Scientist: The target is the C-terminal domain-containing protein resembling the endonuclease subunit of type I restriction enzyme HindI: MVKQNPIRLEFYEKYKTIIAEYNAGKDIQAVQKAFDDLCDLMEDDLTPEQERSLREGLDEETLAIYDILKKPSLSAEEEKEVKKVAIETLARLKEEKLKIERWQESTQLKSQVKVMIKNSLYWLPTNAYINDELSNMSLLVYQHVYANYQGAGNSTYGSF

The starting design is a 63-residue minibinder: LSELFKKMSPKERIEFLTDLKQDLLSMLASAKSSGEYSKEELSEMIAQAKEFFREIVEEAKAN

Backbone model:
Amino acid sequence: MVKQNPIRLEFYEKYKTIIAEYNAGKDIQAVQKAFDDLCDLMEDDLTPEQERSLREGLDEETLAIYDILKKPSLSAEEEKEVKKVAIETLARLKEEKLKIERWQESTQLKSQVKVMIKNSLYWLPTNAYINDELSNMSLLVYQHVYANYQGAGNSTYGSF
Amino acid sequence: LSELFKKMSPKERIEFLTDLKQDLLSMLASAKSSGEYSKEELSEMIAQAKEFFREIVEEAKAN
């Protein structure tokens, strides 16, 4: 898959920075400014991907994991829980494994990534997911991570 | 709504406003991506959301 053009990368970095400021929760005025700025961006011609990212409240790479995990029958509360699992799974993988050079070439590191994914998915809402589903989803998430995260902090979605 | 904010800590108010922000943005993005609204209709919806959110922020600041 060919990387996105530089204009989309600039939008993504700008959006990520805005979200980080407001997730820190430092100032009510900062929340207002972030809302106004995001609304102004929406008045521009956003791509369907940018619109979907705003609609779900997830950046593109996290949205890819959320899409693997989501089910059509989830409640609004269960959807929030699944989004949290997607965010935390990816963040933990990046922090602990995906920065390692050539992790894809190590049987031990690949196994550790698989185990981290499987363990992280245990936090999915238990009323909505059964063990067979979790096993299949763990495999799909692993296949996604293997295809898109090359090691040393390089990915299809940019460097980290 | 003012009475609700009086019961919240500053952190809780920021968390509430952050959640509301995301819900409003999600609604607007869905409306835009649906293709059901003209550019003028979407612009008006965005303007109304901005005014609504501004009013809620002012209430959170006032308490």

What does the site look like?

Colleague: The binder's second and third helices cover a hydrophobic strip formed by target Ile28, Val31, Phe35, Leu38 and Met42, bordered by charged Asp40, Glu51 and Arg55. All structures and binding changes here are computed predictions, not measurements.

Scientist: The starting design is the running best until a variant beats it. Does the I14P+L28M+K50A variant bind less well?

Colleague: Yes, less well, by prediction. Originally, binder Ile14 rests against target Lys26, Leu28 against target Met42, and Lys50 forms a salt bridge with target Asp40. The variant cannot be placed reliably. Proline may disturb the helix and alanine cannot keep the bridge, but this round doesn't separate their effects.

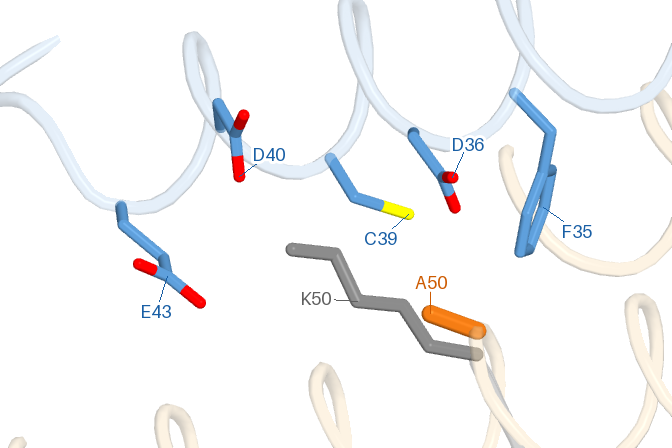
K50A laid onto the earlier pose, with the old side chain gray, the new one orange, and target residues, including Cys39 and Asp40, blue. Here and below, any dashes link polar atoms that lie close in one sampled model; a bond that most other predictions lack is treated as absent in the text.

Scientist: After S26A, does the binder bind more or less avidly?

Colleague: Less avidly, the model suggests. Binder Ser26 lies against target Arg55 and hydrogen-bonds to its backbone. Alanine lacks the hydroxyl for that bond, a plausible cause, though the variant's placement is uncertain.

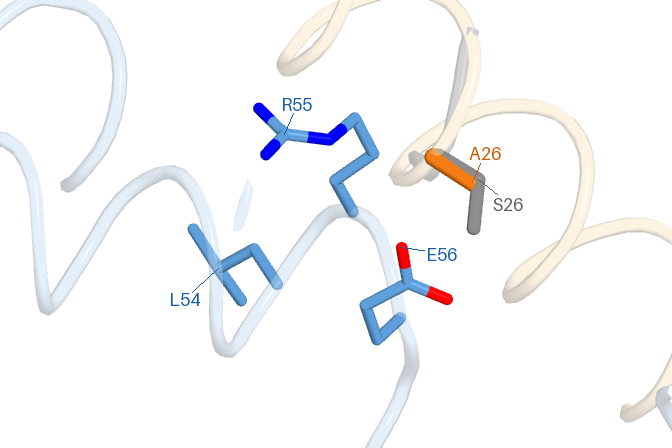
S26A overlaid on the earlier pose, near target Leu54, Arg55 and Glu56.

Scientist: Explain what Q22M+S30D+K32R does to binding.

Colleague: It enhances predicted binding, and all three carry forward. Binder Arg32 keeps lysine's salt bridge to target Glu51 and its bonds to the Met42 and Asp44 backbones, while now leaning on Met42 and Leu46. Binder Met22 trades a backbone bond to target Leu54 for contact with Lys83, and Asp30 has no steady partner. The binder also shifts, so its Ser43 bonds to target Glu43 and its Ser26 leaves Arg55. No single substitution can take the credit.

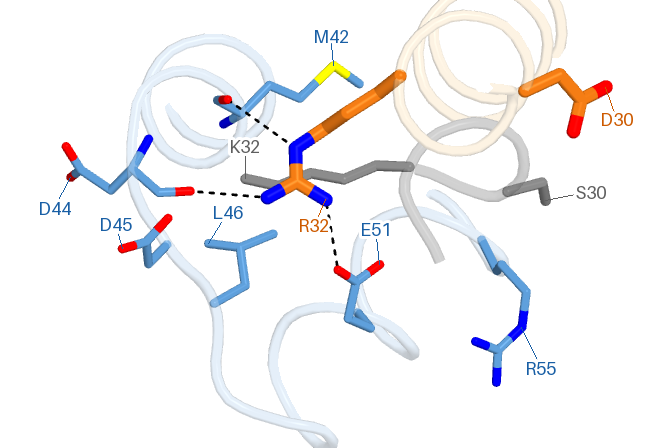
K32R and S30D with target Met42, Asp44, Leu46, Glu51 and Arg55.

Scientist: Does the K50F variant bind less well than the running best?

Colleague: Yes, far less well in the prediction, with no dependable placement. Binder Lys50 runs along target Phe35, Asp36 and Cys39 and pairs with Asp40. A rigid, uncharged ring probably cannot replace that flexible stem and positive tip.

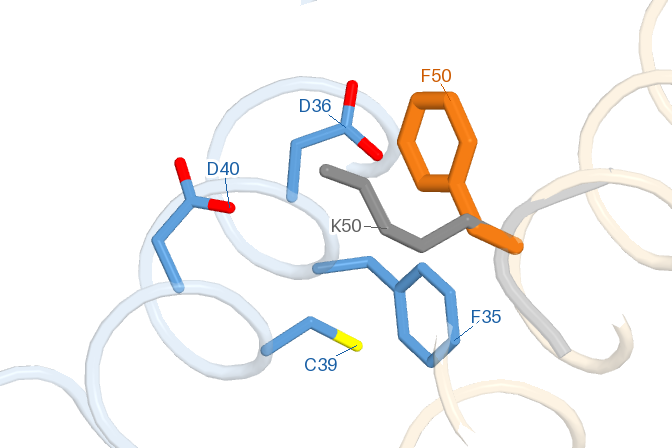
K50F overlaid on the earlier pose, near target Phe35, Asp36, Cys39 and Asp40.

Scientist: After S26A on this background, is binding more or less avid?

Colleague: More avid, as modelled, so Ala26 is kept. The serine has already lost its hydrogen bond here, so removing the hydroxyl presumably costs little. Alanine only grazes target Arg55, and its preference for helices may supply the gain.

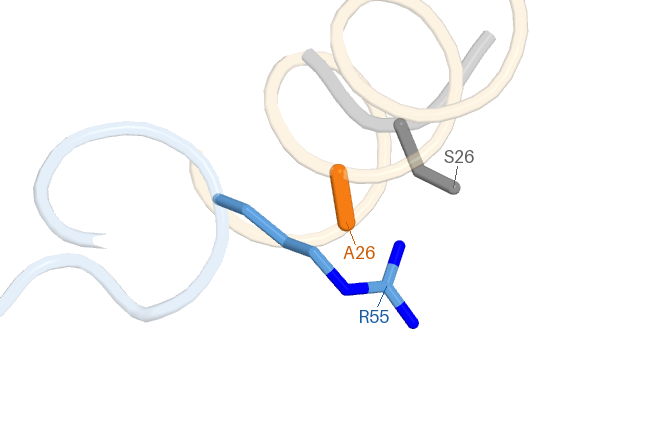
S26A beside target Arg55.

Scientist: Explain what M22Q does.

Colleague: It greatly impairs predicted binding. Binder Met22 merely brushes target Glu56 and Lys83, and the glutamine variant has no trustworthy pose. Such light contacts don't explain so large a loss.

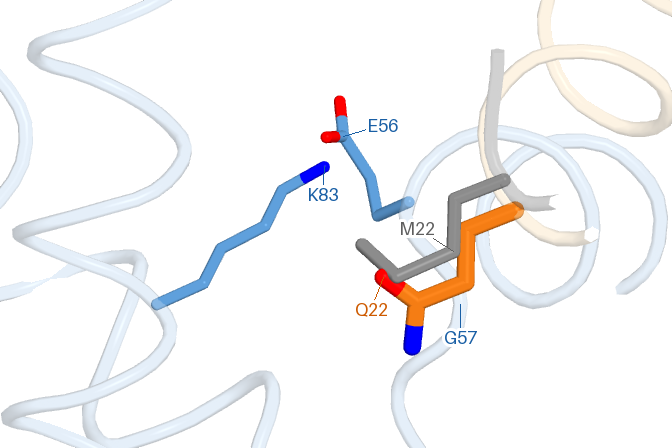
M22Q overlaid on the earlier pose, near target Glu56, Gly57 and Lys83.

Scientist: Does the F53Q variant bind less well?

Colleague: Yes, it is expected to bind far less well. Binder Phe53 nestles against target Val31, Gln32 and Phe35. The variant's position is unresolved, but a polar amide probably suits this largely greasy patch poorly.

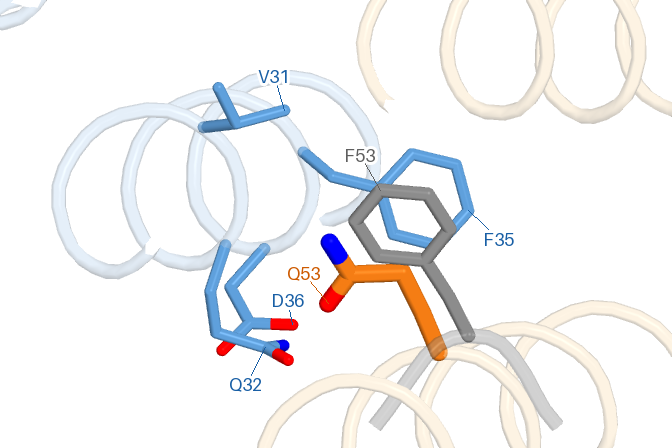
F53Q overlaid on the earlier pose, near target Val31, Gln32 and Phe35.

Scientist: After K21E+A26I+F53Y+K61L, does it bind more or less avidly?

Colleague: Far less avidly, by prediction, with no reliable arrangement. Beforehand, binder Lys21 and Phe53 both cover target Val31 and Phe35, Ala26 skims target Arg55, and Lys61 meets target Ile28. A carboxylate and a hydroxyl near the hydrophobic strip could be costly, but any of the four substitutions might contribute.

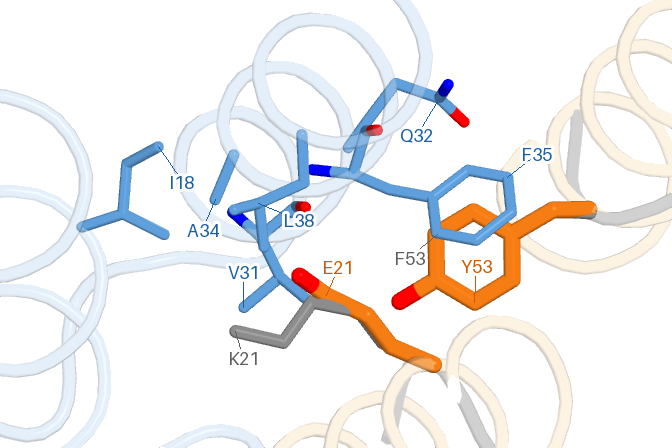
K21E and F53Y with target Val31, Gln32, Phe35 and Leu38.

Scientist: Explain how L28V+F53M+K61S affects binding.

Colleague: It impairs computed binding. Binder Val28 still reaches target Met42, but Met53 retains only Phe35 of the ring's partners. Binder Ser61 hydrogen-bonds to target Gln29 where lysine lay against Ile28. Thinner hydrophobic coverage may be responsible, though no substitution is isolated.

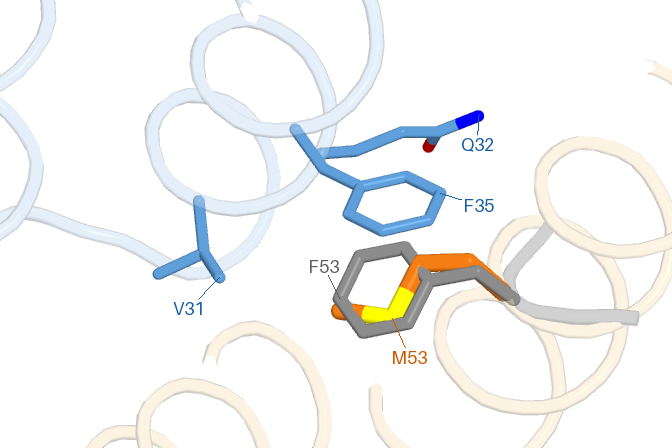
F53M with target Val31, Gln32 and Phe35.

Scientist: Does the R13K+A29V+S33R+R54Y variant bind less well than the running best?

Colleague: No, it is predicted to bind better and becomes the running best. Where binder Ala29 meets only target Arg55, valine also reaches Met42, Glu51 and Leu54. Binder Lys13 picks up target Ile28 as Val57 lets it go, and Ala26 settles against target Arg55. Binder positions 33 and 54 remain marginal contacts. Valine filling spare room is an attractive explanation, but the gain belongs to the group.

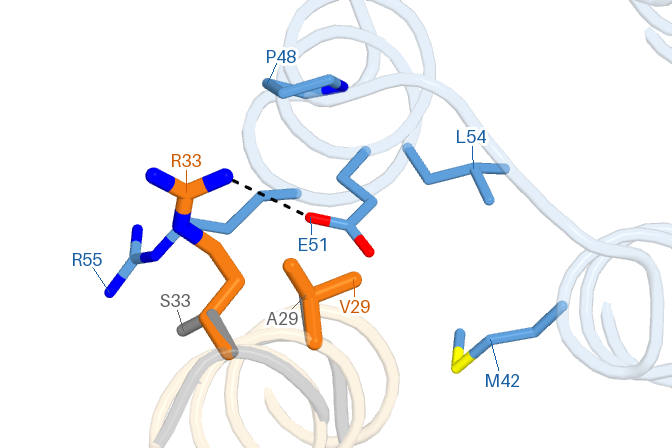
A29V and S33R with target Met42, Glu51, Leu54 and Arg55.

Scientist: After F53A, is binding more or less avid?

Colleague: Less avid, the model indicates. Alanine keeps target Phe35 but loses Val31 and Gln32. Elsewhere, binder Leu25 leaves target Phe35 and Lys13 leaves target Ile28. Binder Lys21 gains a bond to Gln32, and a bond to target Tyr22 passes from binder Thr18 to the Met22 backbone, apparently without repaying the lost packing.

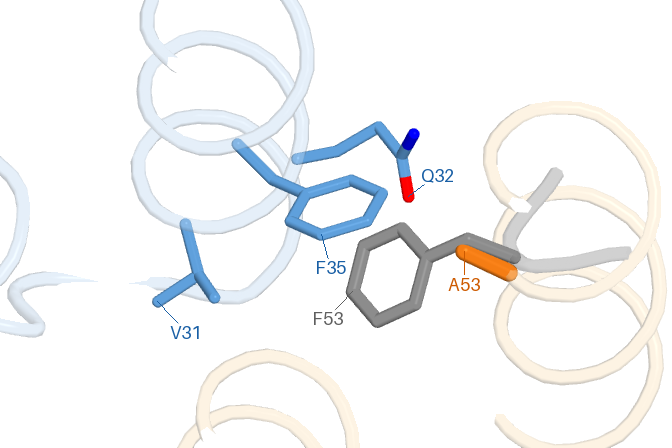
F53A with target Val31, Gln32 and Phe35.

Scientist: Explain what V29F does.

Colleague: It severely impairs modelled binding, leaving no convincing pose. Binder Val29 is already surrounded by target Met42, Glu51, Leu54 and Arg55, so phenylalanine probably overfills the space.

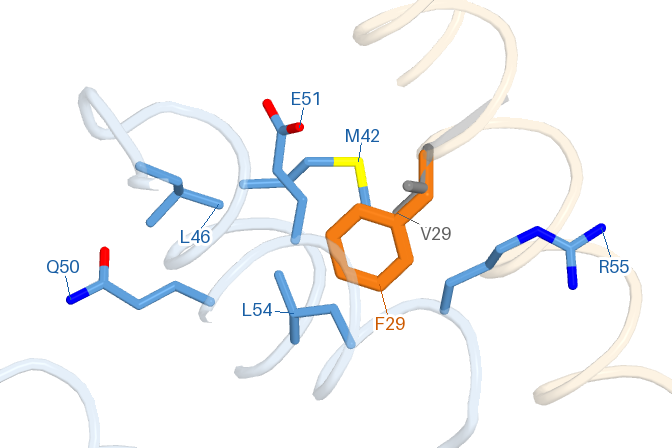
V29F overlaid on the earlier pose, near target Met42, Glu51, Leu54 and Arg55.

Scientist: Does the R32P variant bind less well?

Colleague: Yes, far less well by prediction, and its placement is uncertain. Binder Arg32 bonds to the backbones of target Met42 and Asp44, lies against Leu46 and pairs with Glu51. Proline offers none of those polar interactions and may also distort the helix.

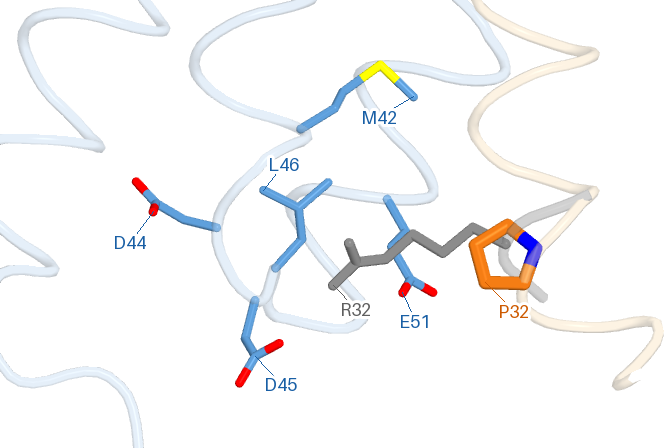
R32P with target Met42, Asp44, Leu46 and Glu51.

Scientist: After M22Q on the present running best, does it bind more or less avidly?

Colleague: More avidly, as computed, and Gln22 is carried forward. Methionine rests on target Glu56 and Gly57, whereas glutamine's amide hydrogen-bonds to the backbones of Leu54 and Arg55. Only R13K+A29V+S33R+R54Y separates this round from the earlier M22Q, so that group may position the helix where glutamine can make these bonds.

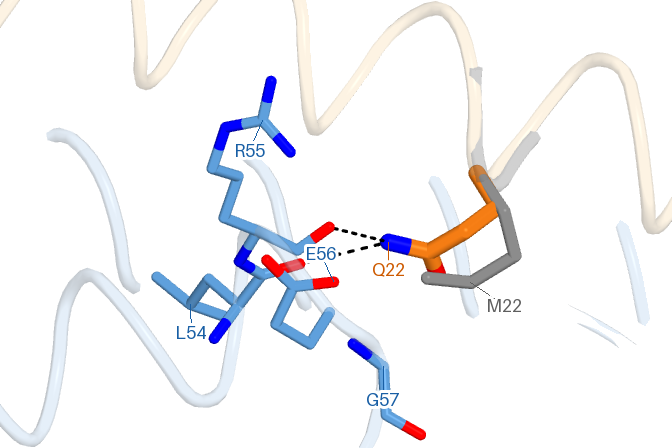
M22Q with target Leu54, Arg55, Glu56 and Gly57.

Scientist: Explain what F53V does to binding.

Colleague: It leaves predicted binding about unchanged, so Phe53 stays. Like alanine, valine contacts only target Phe35, but now binder Ile14, Leu17 and Ala49 gain contacts with target Ile28, Val31 and Phe35, respectively. That extra packing may make up for the missing ring.

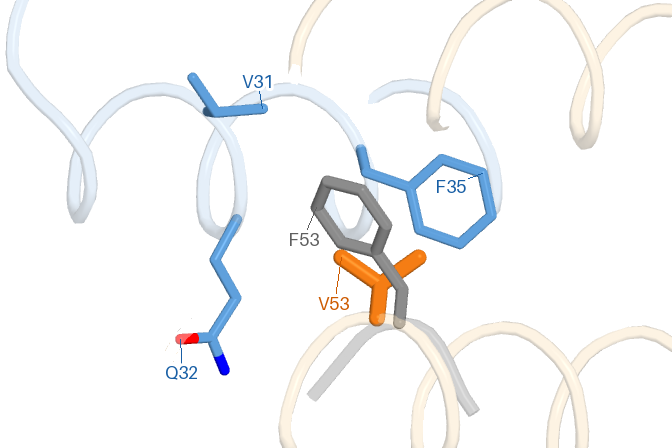
F53V with target Val31, Gln32 and Phe35.

Scientist: Does the K21E+Q22Y+L25V+L28A variant bind less well than the running best?

Colleague: Yes, far less well in the model. Binder Tyr22 lies on target Glu56 and Gly57 without glutamine's backbone bonds. Binder Thr18 loses its bond to target Tyr22, and Val29 loses target Met42. Yet binder Glu21 and Val25 touch additional target residues, and Ala28 still meets Met42. Lost hydrogen bonds and smaller hydrophobic side chains may outweigh the wider contact, though their shares are unknown.

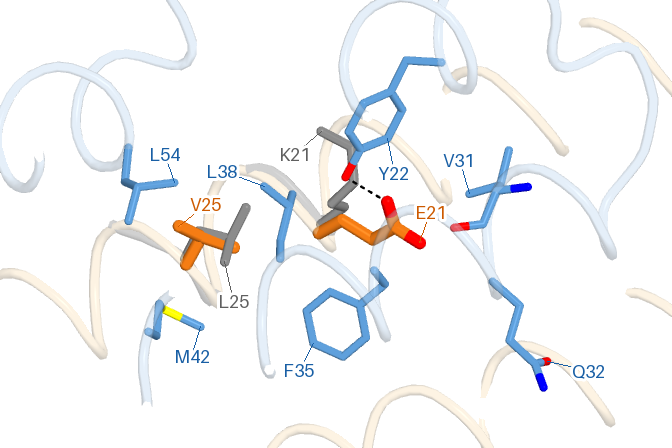
L25V and K21E with target Tyr22, Val31, Phe35, Leu38 and Met42.

Scientist: Which design is best overall?

Colleague: The one carrying R13K+S26A+A29V+S30D+K32R+S33R+R54Y, with its original Gln22 restored, is predicted to bind far better than the start: LSELFKKMSPKEKIEFLTDLKQDLLAMLVDARRSGEYSKEELSEMIAQAKEFFYEIVEEAKAN

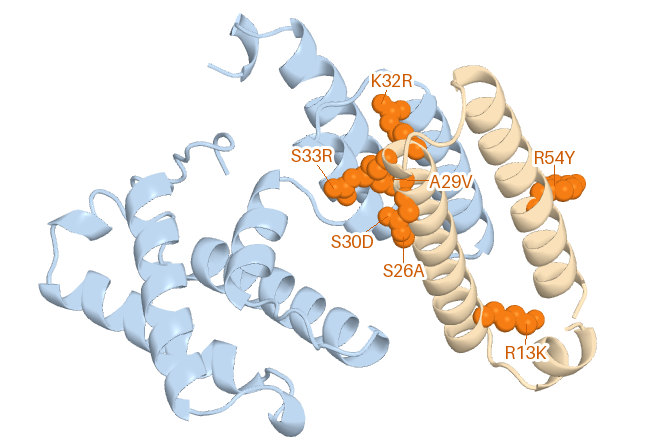
The final complex, with the target pale blue, the binder pale orange, and side chains that differ from the start as orange spheres.

Scientist: What does this target want from a binder?

Colleague: The predictions favor hydrophobic coverage of the strip from target Ile28 to Met42, supplied by binder Leu17, Leu24, Leu25, Leu28 and Phe53, with Lys21 alongside. Position 53 tolerates valine, apparently when other residues compensate, but fares worse with alanine and far worse with glutamine. Position 29 suits compact valine rather than a bulky ring.

Around that core, they favor polar anchors: binder Arg32 for target Glu51 and the nearby backbone, Lys50 for target Asp40, and Gln22 for the backbones of target Leu54 and Arg55. In the final model, binder Asp19, Asp30 and Arg33 also pair with target Lys80, Arg55 and Glu51, respectively, though none is tested alone.

They argue against proline at 32 and phenylalanine at 50. Positions 22 and 26 depend on their surroundings: glutamine seems favored at 22 when it can reach the target's backbone, and alanine at 26 once serine's hydrogen bond is already gone.